Designing a minibinder for a plant dipeptidyl-peptidase-like protein

The target is the Xaa-Pro dipeptidyl-peptidase-like domain-containing protein from Mesangiospermae.

Target sequence: MVEMESVTVVTTDGVKLSTRIFKPVDLATDYVVVLVHPFTVLGGFQGLLRGIATGLAERGFRAVTFDMRGAGRSSGRPSLTGFPEIQDVVAVCKWITDTLSPVGIVLVGSSAVVDPMNALESGKPFLM

Starting binder: ELKFEKGKVVQYGPPTEDTTRYNIQVLMVNGKELDEEDPLNFLVYVKSDEELIDVIIEIIKKVQ

The two are predicted to dock like this:
């Protein structure tokens, strides 16, 4: 059985991100998998990722989905560039680190979010 | 079996019409953020959500 909790994660620029934590009954590991939906302007929202998140939780992994700015139940507006959305991913990952204290974090995004993930790879202050 | 190479993007699966492309990045291992100089990145082509889940789990097992 998979338990889901909903929380609001607030970005440094004040955007309220609707965030879901999928929790296994029997935790296999203290790694958290963060699932990032395709950019909002392409029709993405966290509901697209529920099957993957549930499947991970059924196998003992915590999974986290969230709506980026302007998507689903989150506040704000989608950008045309995708750069503001990087702040959304960073905010969720920082919240996970501060609140869930995992031993590992794995970020998973579709091809439509490749550029933001590449920017995170190059960003020295990723979790600052 | 996936192989880890320093500073390189590891590819899983071929990019065919029946696959979906995902980027997977390992951000933290054993309580420590990975160095920006030595990222673990995967370009993953899978045919189903179940295959993606299997790949994610295999990555976690390998880095633990």

All structures and binding effects here are computed and would need experimental confirmation.

Q: The binder's L27 contacts target I105 and L107, and its V63 contacts target Y31. What does L27I/V63A do to target engagement?

A: Probably nothing. I27 keeps a backbone hydrogen bond to I105 and trades L107 for target C93 and F126, while A63 still reaches Y31. The parent, meaning the best design so far, stays until a mutant improves on it.

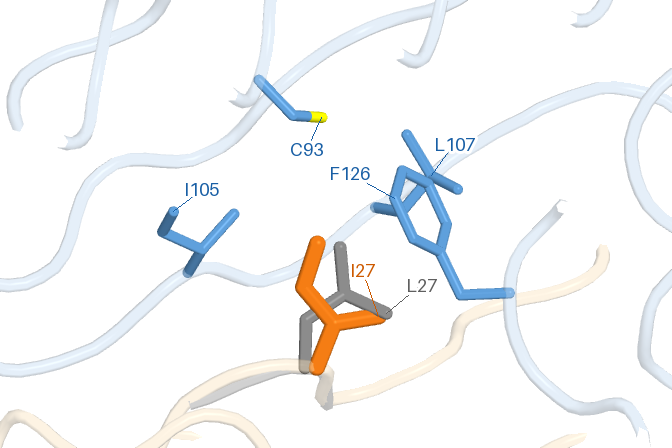
L27I beside target C93, I105, L107 and F126, with the old side chain gray, the new one orange and target residues blue. These views use one predicted model apiece and draw its polar contacts as dashes; a bond that most other predictions lack is treated as absent in the text.

Q: Binder D54 has no steady contact, while Q64 hydrogen-bonds to target T29 and lies against Y31. Does D54Q/Q64L bind more tightly than the parent?

A: No, predicted binding is weaker. Q54 only grazes target R59, and L64 keeps Y31 but cannot form the side-chain hydrogen bond. Either substitution could be responsible.

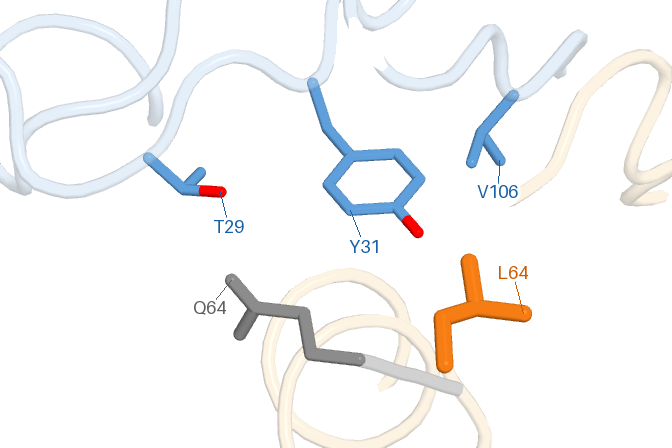
Q64L with target T29, Y31 and V106.

Q: Binder R21 makes a backbone hydrogen bond to target S111, and V26 brushes target I105 and V106. Does R21L/V26F improve complementarity?

A: No, modelled binding is unchanged. L21 keeps the bond, which needs no particular side chain. F26 settles against target Y31 and V106, but binder V63 loses Y31, perhaps offsetting the gain.

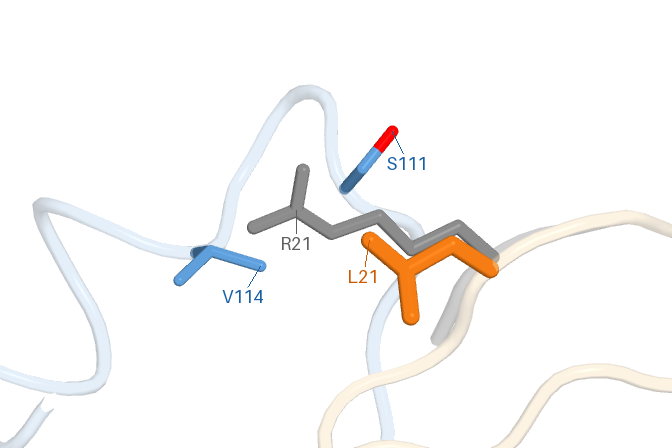
R21L near target S111 and V114.

Q: Binder D49 and L52 both touch target I52, and Q64 bonds to target T29. How is binding affected by D49V/L52I/Q64A?

A: Hardly at all, by prediction. Both new helix residues still meet I52, and A64 touches target Y31. The T29 bond is gone, so it appears dispensable.

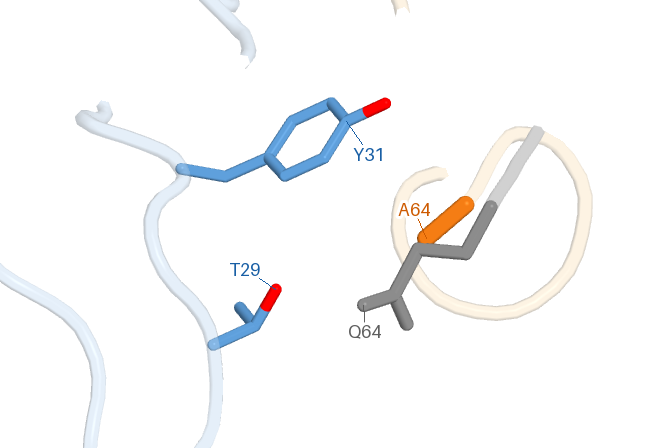
Q64A with target T29 and Y31.

Q: Binder I24 rests on target V108, and D49 and L52 on target I52. What do you expect of I24Q/D49S/L52Q?

A: Much weaker predicted engagement, and the mutant cannot be placed reliably on the target. Polar side chains facing this hydrophobic patch would give up water for little return, a plausible cause, though no single substitution can be blamed.

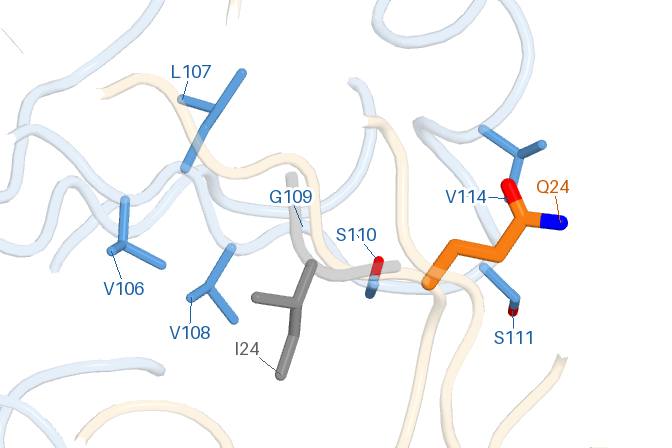
I24Q laid onto the parent's pose, along target V106 to S111 and V114.

Q: Binder Y22 touches target S110, N23 touches M117 and pairs with the G109 backbone, and Q64 bonds to T29. Does Y22S/N23L/Q64L bind more tightly?

A: No, computed binding is weaker. S22 makes only glancing contact, L23 keeps the backbone bond but leaves M117, and L64 loses T29. Reduced packing may matter, although Q64L also appeared in an earlier weakened mutant.

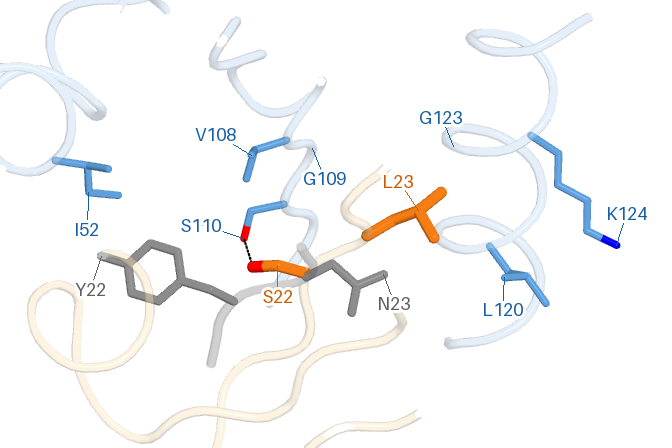
N23L and Y22S near target I52, V108, G109 and S110.

Q: Binder N23 meets target G109 and M117, while M28 contacts target V103 to I105, with a backbone bond to I105. Does N23F/M28P improve complementarity?

A: Yes, predicted binding improves, and this mutant becomes the parent. F23 keeps the G109 bond and reaches target F126. P28, lacking a backbone NH, loses the I105 bond. The pose shifts, and binder V29 takes over backbone bonding to V103 from binder N30 and G31. The aromatic contact, the rearranged loop or both may explain the gain.

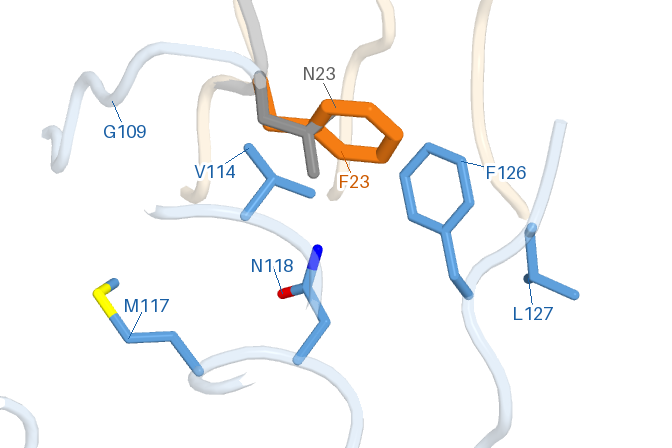
N23F among target G109, V114, M117 and F126.

Q: In this parent, R21 touches target S111, Y22 touches S110, and L27 touches L107. How is binding affected by R21Q/Y22Q/L27I?

A: It isn't, really, in the prediction. Q21 slips off S111, Q22 retains S110, and I27 loses L107 but keeps its backbone bond to target I105. New contacts from binder K32 and L34 to target T97 may compensate.

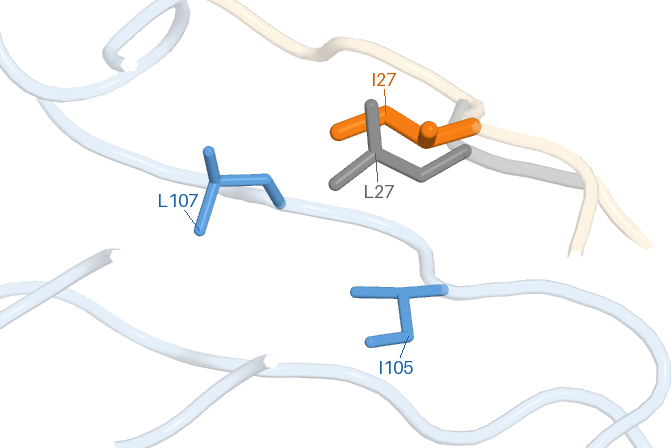
L27I beside target I105 and L107.

Q: Binder Y45 has no steady contact, and I57 lies against target R59 and F61. What follows for engagement from Y45A/I57R?

A: Probably no change. A45 also makes no steady contact. The pose shifts, and R57 retains both neighbors despite bringing its positive charge near R59. Its long aliphatic stem may stand in for isoleucine.

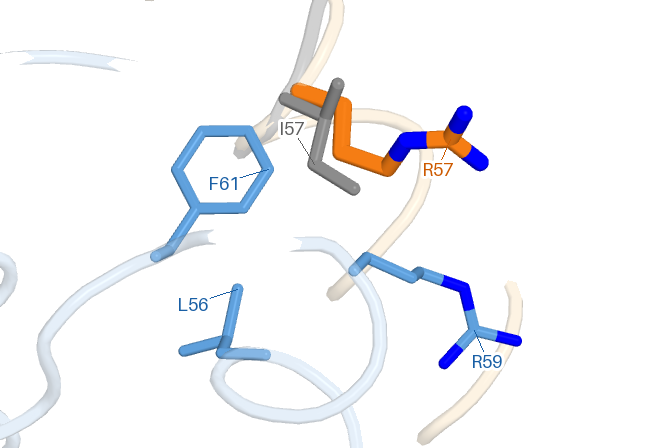
I57R with target L56, R59 and F61.

Q: Binder I24 rests on target V108, and I53 sits among target I52, G55, L56 and R59. Does I24A/I53V bind more tightly?

A: No, predicted binding is essentially unchanged. V53, also beta-branched, keeps all those neighbors. A24 only skims V108, but binder Y22 now contacts it, possibly covering for the smaller side chain.

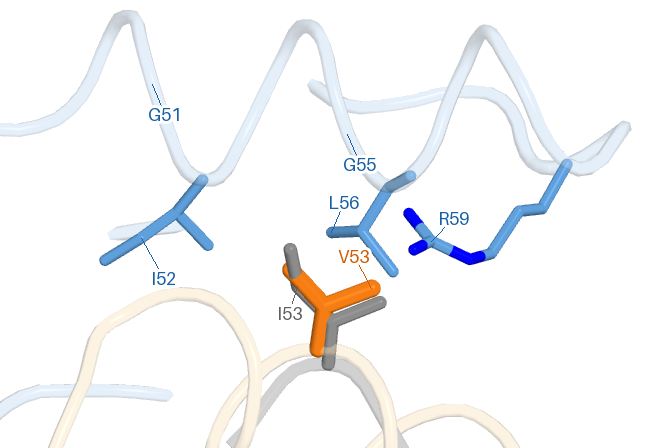
I53V against target G51, I52, G55, L56 and R59.

Q: Binder F23 contacts target F126, and Q64 engages target T29 and Y31. Does F23L/Q64Y improve complementarity?

A: No, modelled binding worsens. L23 meets target M117 instead of F126, and Y64 keeps only Y31. This fits a preference for a ring at 23, but a bulky residue at 64 could equally be the cost.

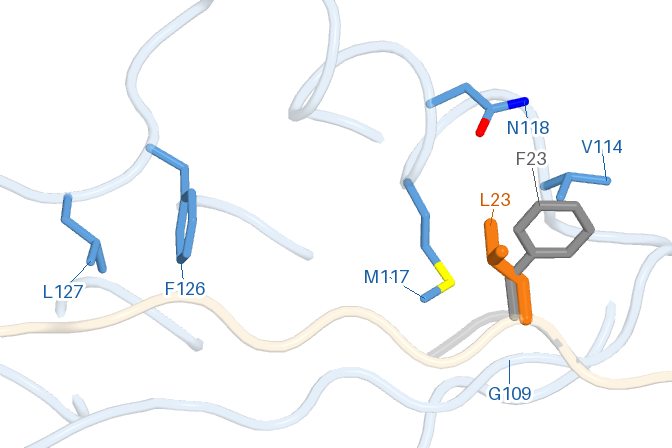
F23L among target G109, V114, M117 and F126.

Q: Binder V29 contacts target T97, V103 and G104, D38 has no steady partner, and I60 contacts target T29, Y31, F61 and V106. How does V29W/D38Y/I60L affect binding?

A: Negatively, by prediction. W29 keeps T97 and its backbone bond but no longer nestles against V103 and G104. Y38 grazes target G123, L60 loses T29, and binder F23 leaves target F126. The parent's beta-branched residues may fit these spots better.

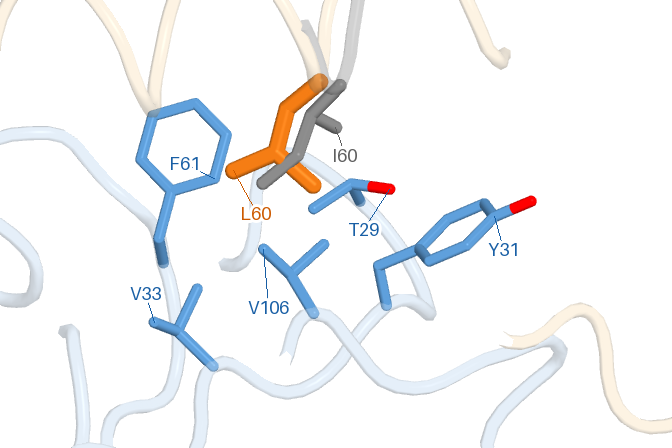
I60L with target T29, Y31, V33, F61 and V106.

Q: Binder L27 touches target L107 and bonds to the I105 backbone, while loop residues E33 and P39 have no steady contacts. What should L27I/E33R/P39A do to engagement?

A: Probably strengthen it, and this mutant becomes the parent. I27 keeps only the backbone bond, and R33 and A39 make no steady contact. Elsewhere, binder V26 gains target Y31 and V106, and I57 gains target L56. The seating may be better, but the contacts don't reveal why, and earlier mutants containing L27I were neutral.

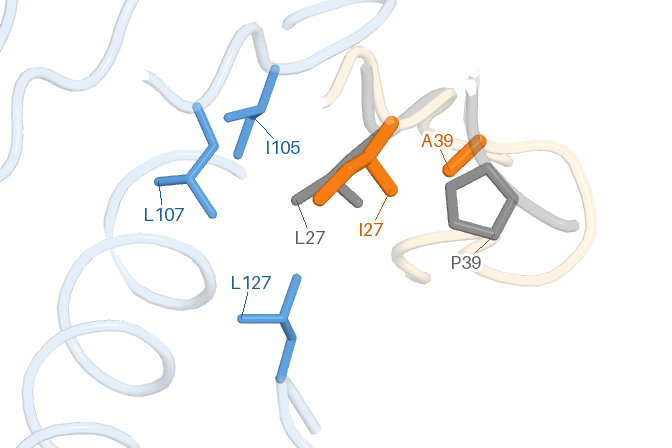
L27I and P39A with target I105, L107 and L127.

Q: Binder L2 has no steady contact, and R21 now just brushes target S110. Does L2I/R21P bind more tightly than the parent?

A: No, computed binding is about the same. I2 finds no partner and P21 only skirts target S110 and S111, so both positions seem peripheral.

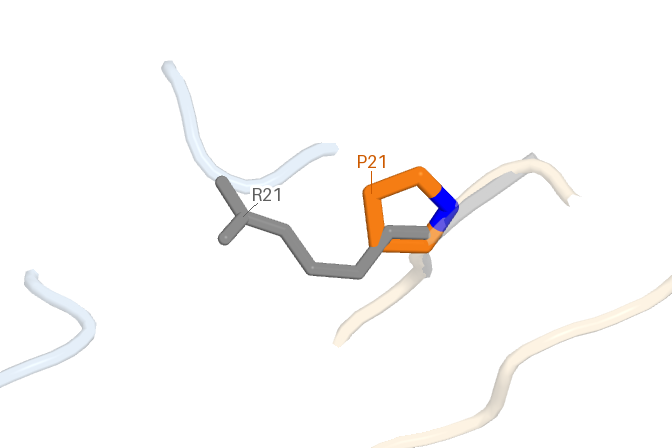
R21P, with no target residue close enough to be drawn.

Q: Binder I57 contacts target L56, R59 and F61, and V63 contacts target Y31. Does I57L/V63F improve complementarity?

A: No, predicted binding worsens. L57 loses L56, and F63 keeps Y31 while binder Q64 stops touching it. Binder I56 also loses target V33. A new salt bridge from binder D54 to R59 apparently cannot offset the disturbed packing. Since arginine was tolerated at 57, bulk at 63 is a reasonable suspect.

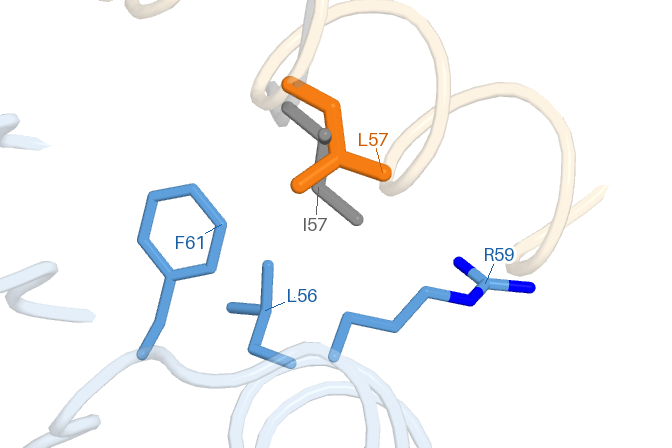
I57L with target L56, R59 and F61.

Q: Binder I24 rests on target V108, and D49 on target I52. How is binding affected by I24Y/D49V?

A: The prediction is that it suffers. Both contacts persist, while binder I57 loses target L56. D49V was tolerated earlier, which suggests that tyrosine is too large or too polar at 24.

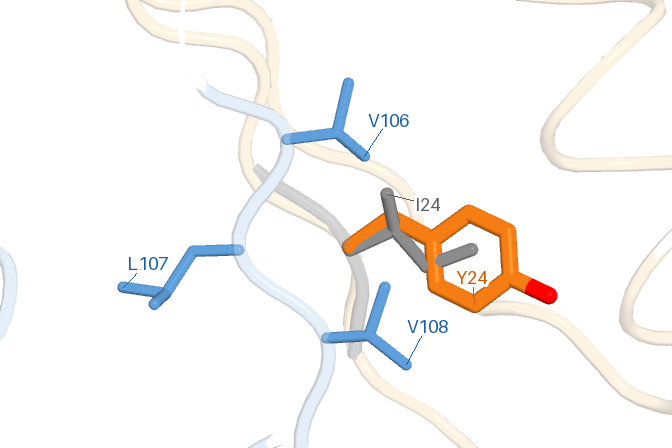
I24Y beside target V106, L107 and V108.

Q: Binder E36 and L43 have no steady contacts, and V63 touches target Y31. What consequence does E36V/L43I/V63A have for engagement?

A: Probably none. V36 reaches target L127, I43 grazes target E121, and A63 draws back from Y31. These contacts at the margins appear to matter little, or to cancel.

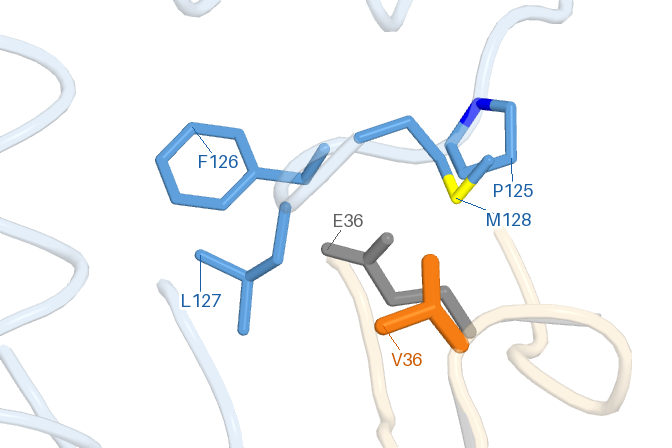
E36V near target P125, F126, L127 and M128.

Q: Binder R33 has no steady partner, L34 touches target T97 and I105, and I53 sits among target I52, G55, L56 and R59. Does R33E/L34Y/I53L bind more tightly?

A: No, modelled binding is weaker. E33 remains unengaged, Y34 trades I105 for target C93, and both L53 and binder L52 lose target I52. As valine was tolerated at 53, beta-branching may matter there, though the other substitutions could contribute.

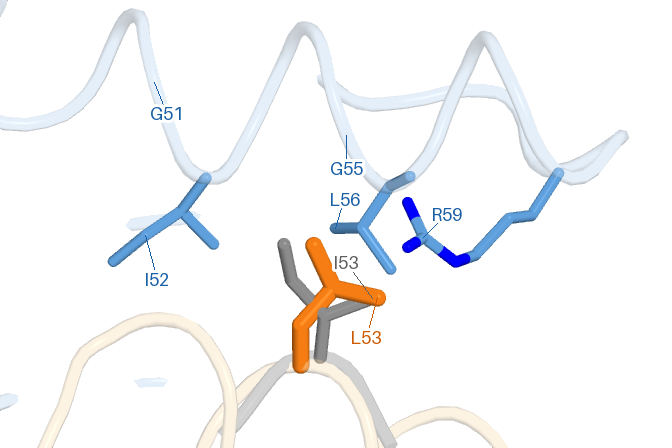
I53L against target G51, I52, G55, L56 and R59.

Q: Binder V26 contacts target Y31 and V106, and Q64 engages target T29 and Y31. Does V26A/Q64S improve complementarity?

A: No, predicted binding is unchanged. Both smaller residues make only light contact, so neither original side chain seems essential. At 64, small replacements occur in neutral mutants and larger hydrophobic ones in weakened mutants.

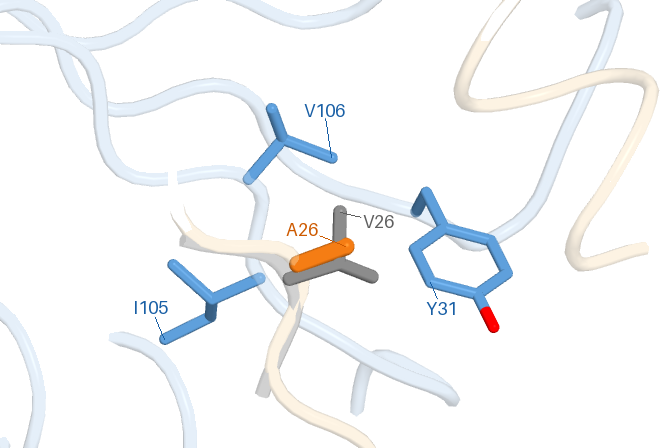
V26A with target Y31, I105 and V106.

The best design carries N23F/L27I/M28P/E33R/P39A. It is predicted to bind better than the start, with a confidently modelled interface.

Final binder: ELKFEKGKVVQYGPPTEDTTRYFIQVIPVNGKRLDEEDALNFLVYVKSDEELIDVIIEIIKKVQ

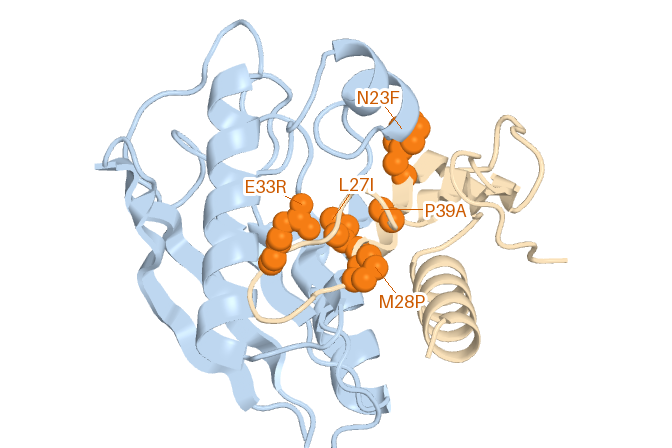
The final complex, with the target pale blue, the binder pale orange and side chains that differ from the start as orange spheres.

So what does this target want? The predictions favor a binder strand paired with the target's strand, with backbone bonds from binder F23, Q25 and I27 to target G109, L107 and I105, continued by V29 to target V103. They favor phenylalanine at 23, which in the final model lies against target V114 and D115, alongside proline at 28. Compact hydrophobic residues suit 24 and 29, and leucine suits 34.

They also favor a hydrophobic helix face, with binder L52, I53, I56, I57 and I60 covering target Y31, V33, I52, L56, F61, V106 and V108. Isoleucine or valine suits 53, and isoleucine suits 60. Binder positions 21 and 26 are forgiving, and 57 accepts arginine.

Above all, the predictions argue against making binder 24, 49 and 52 polar together. They also disfavor large aromatics at 24, 29, 34 and 63, and leucine or tyrosine at 64, though each was tested only alongside other substitutions.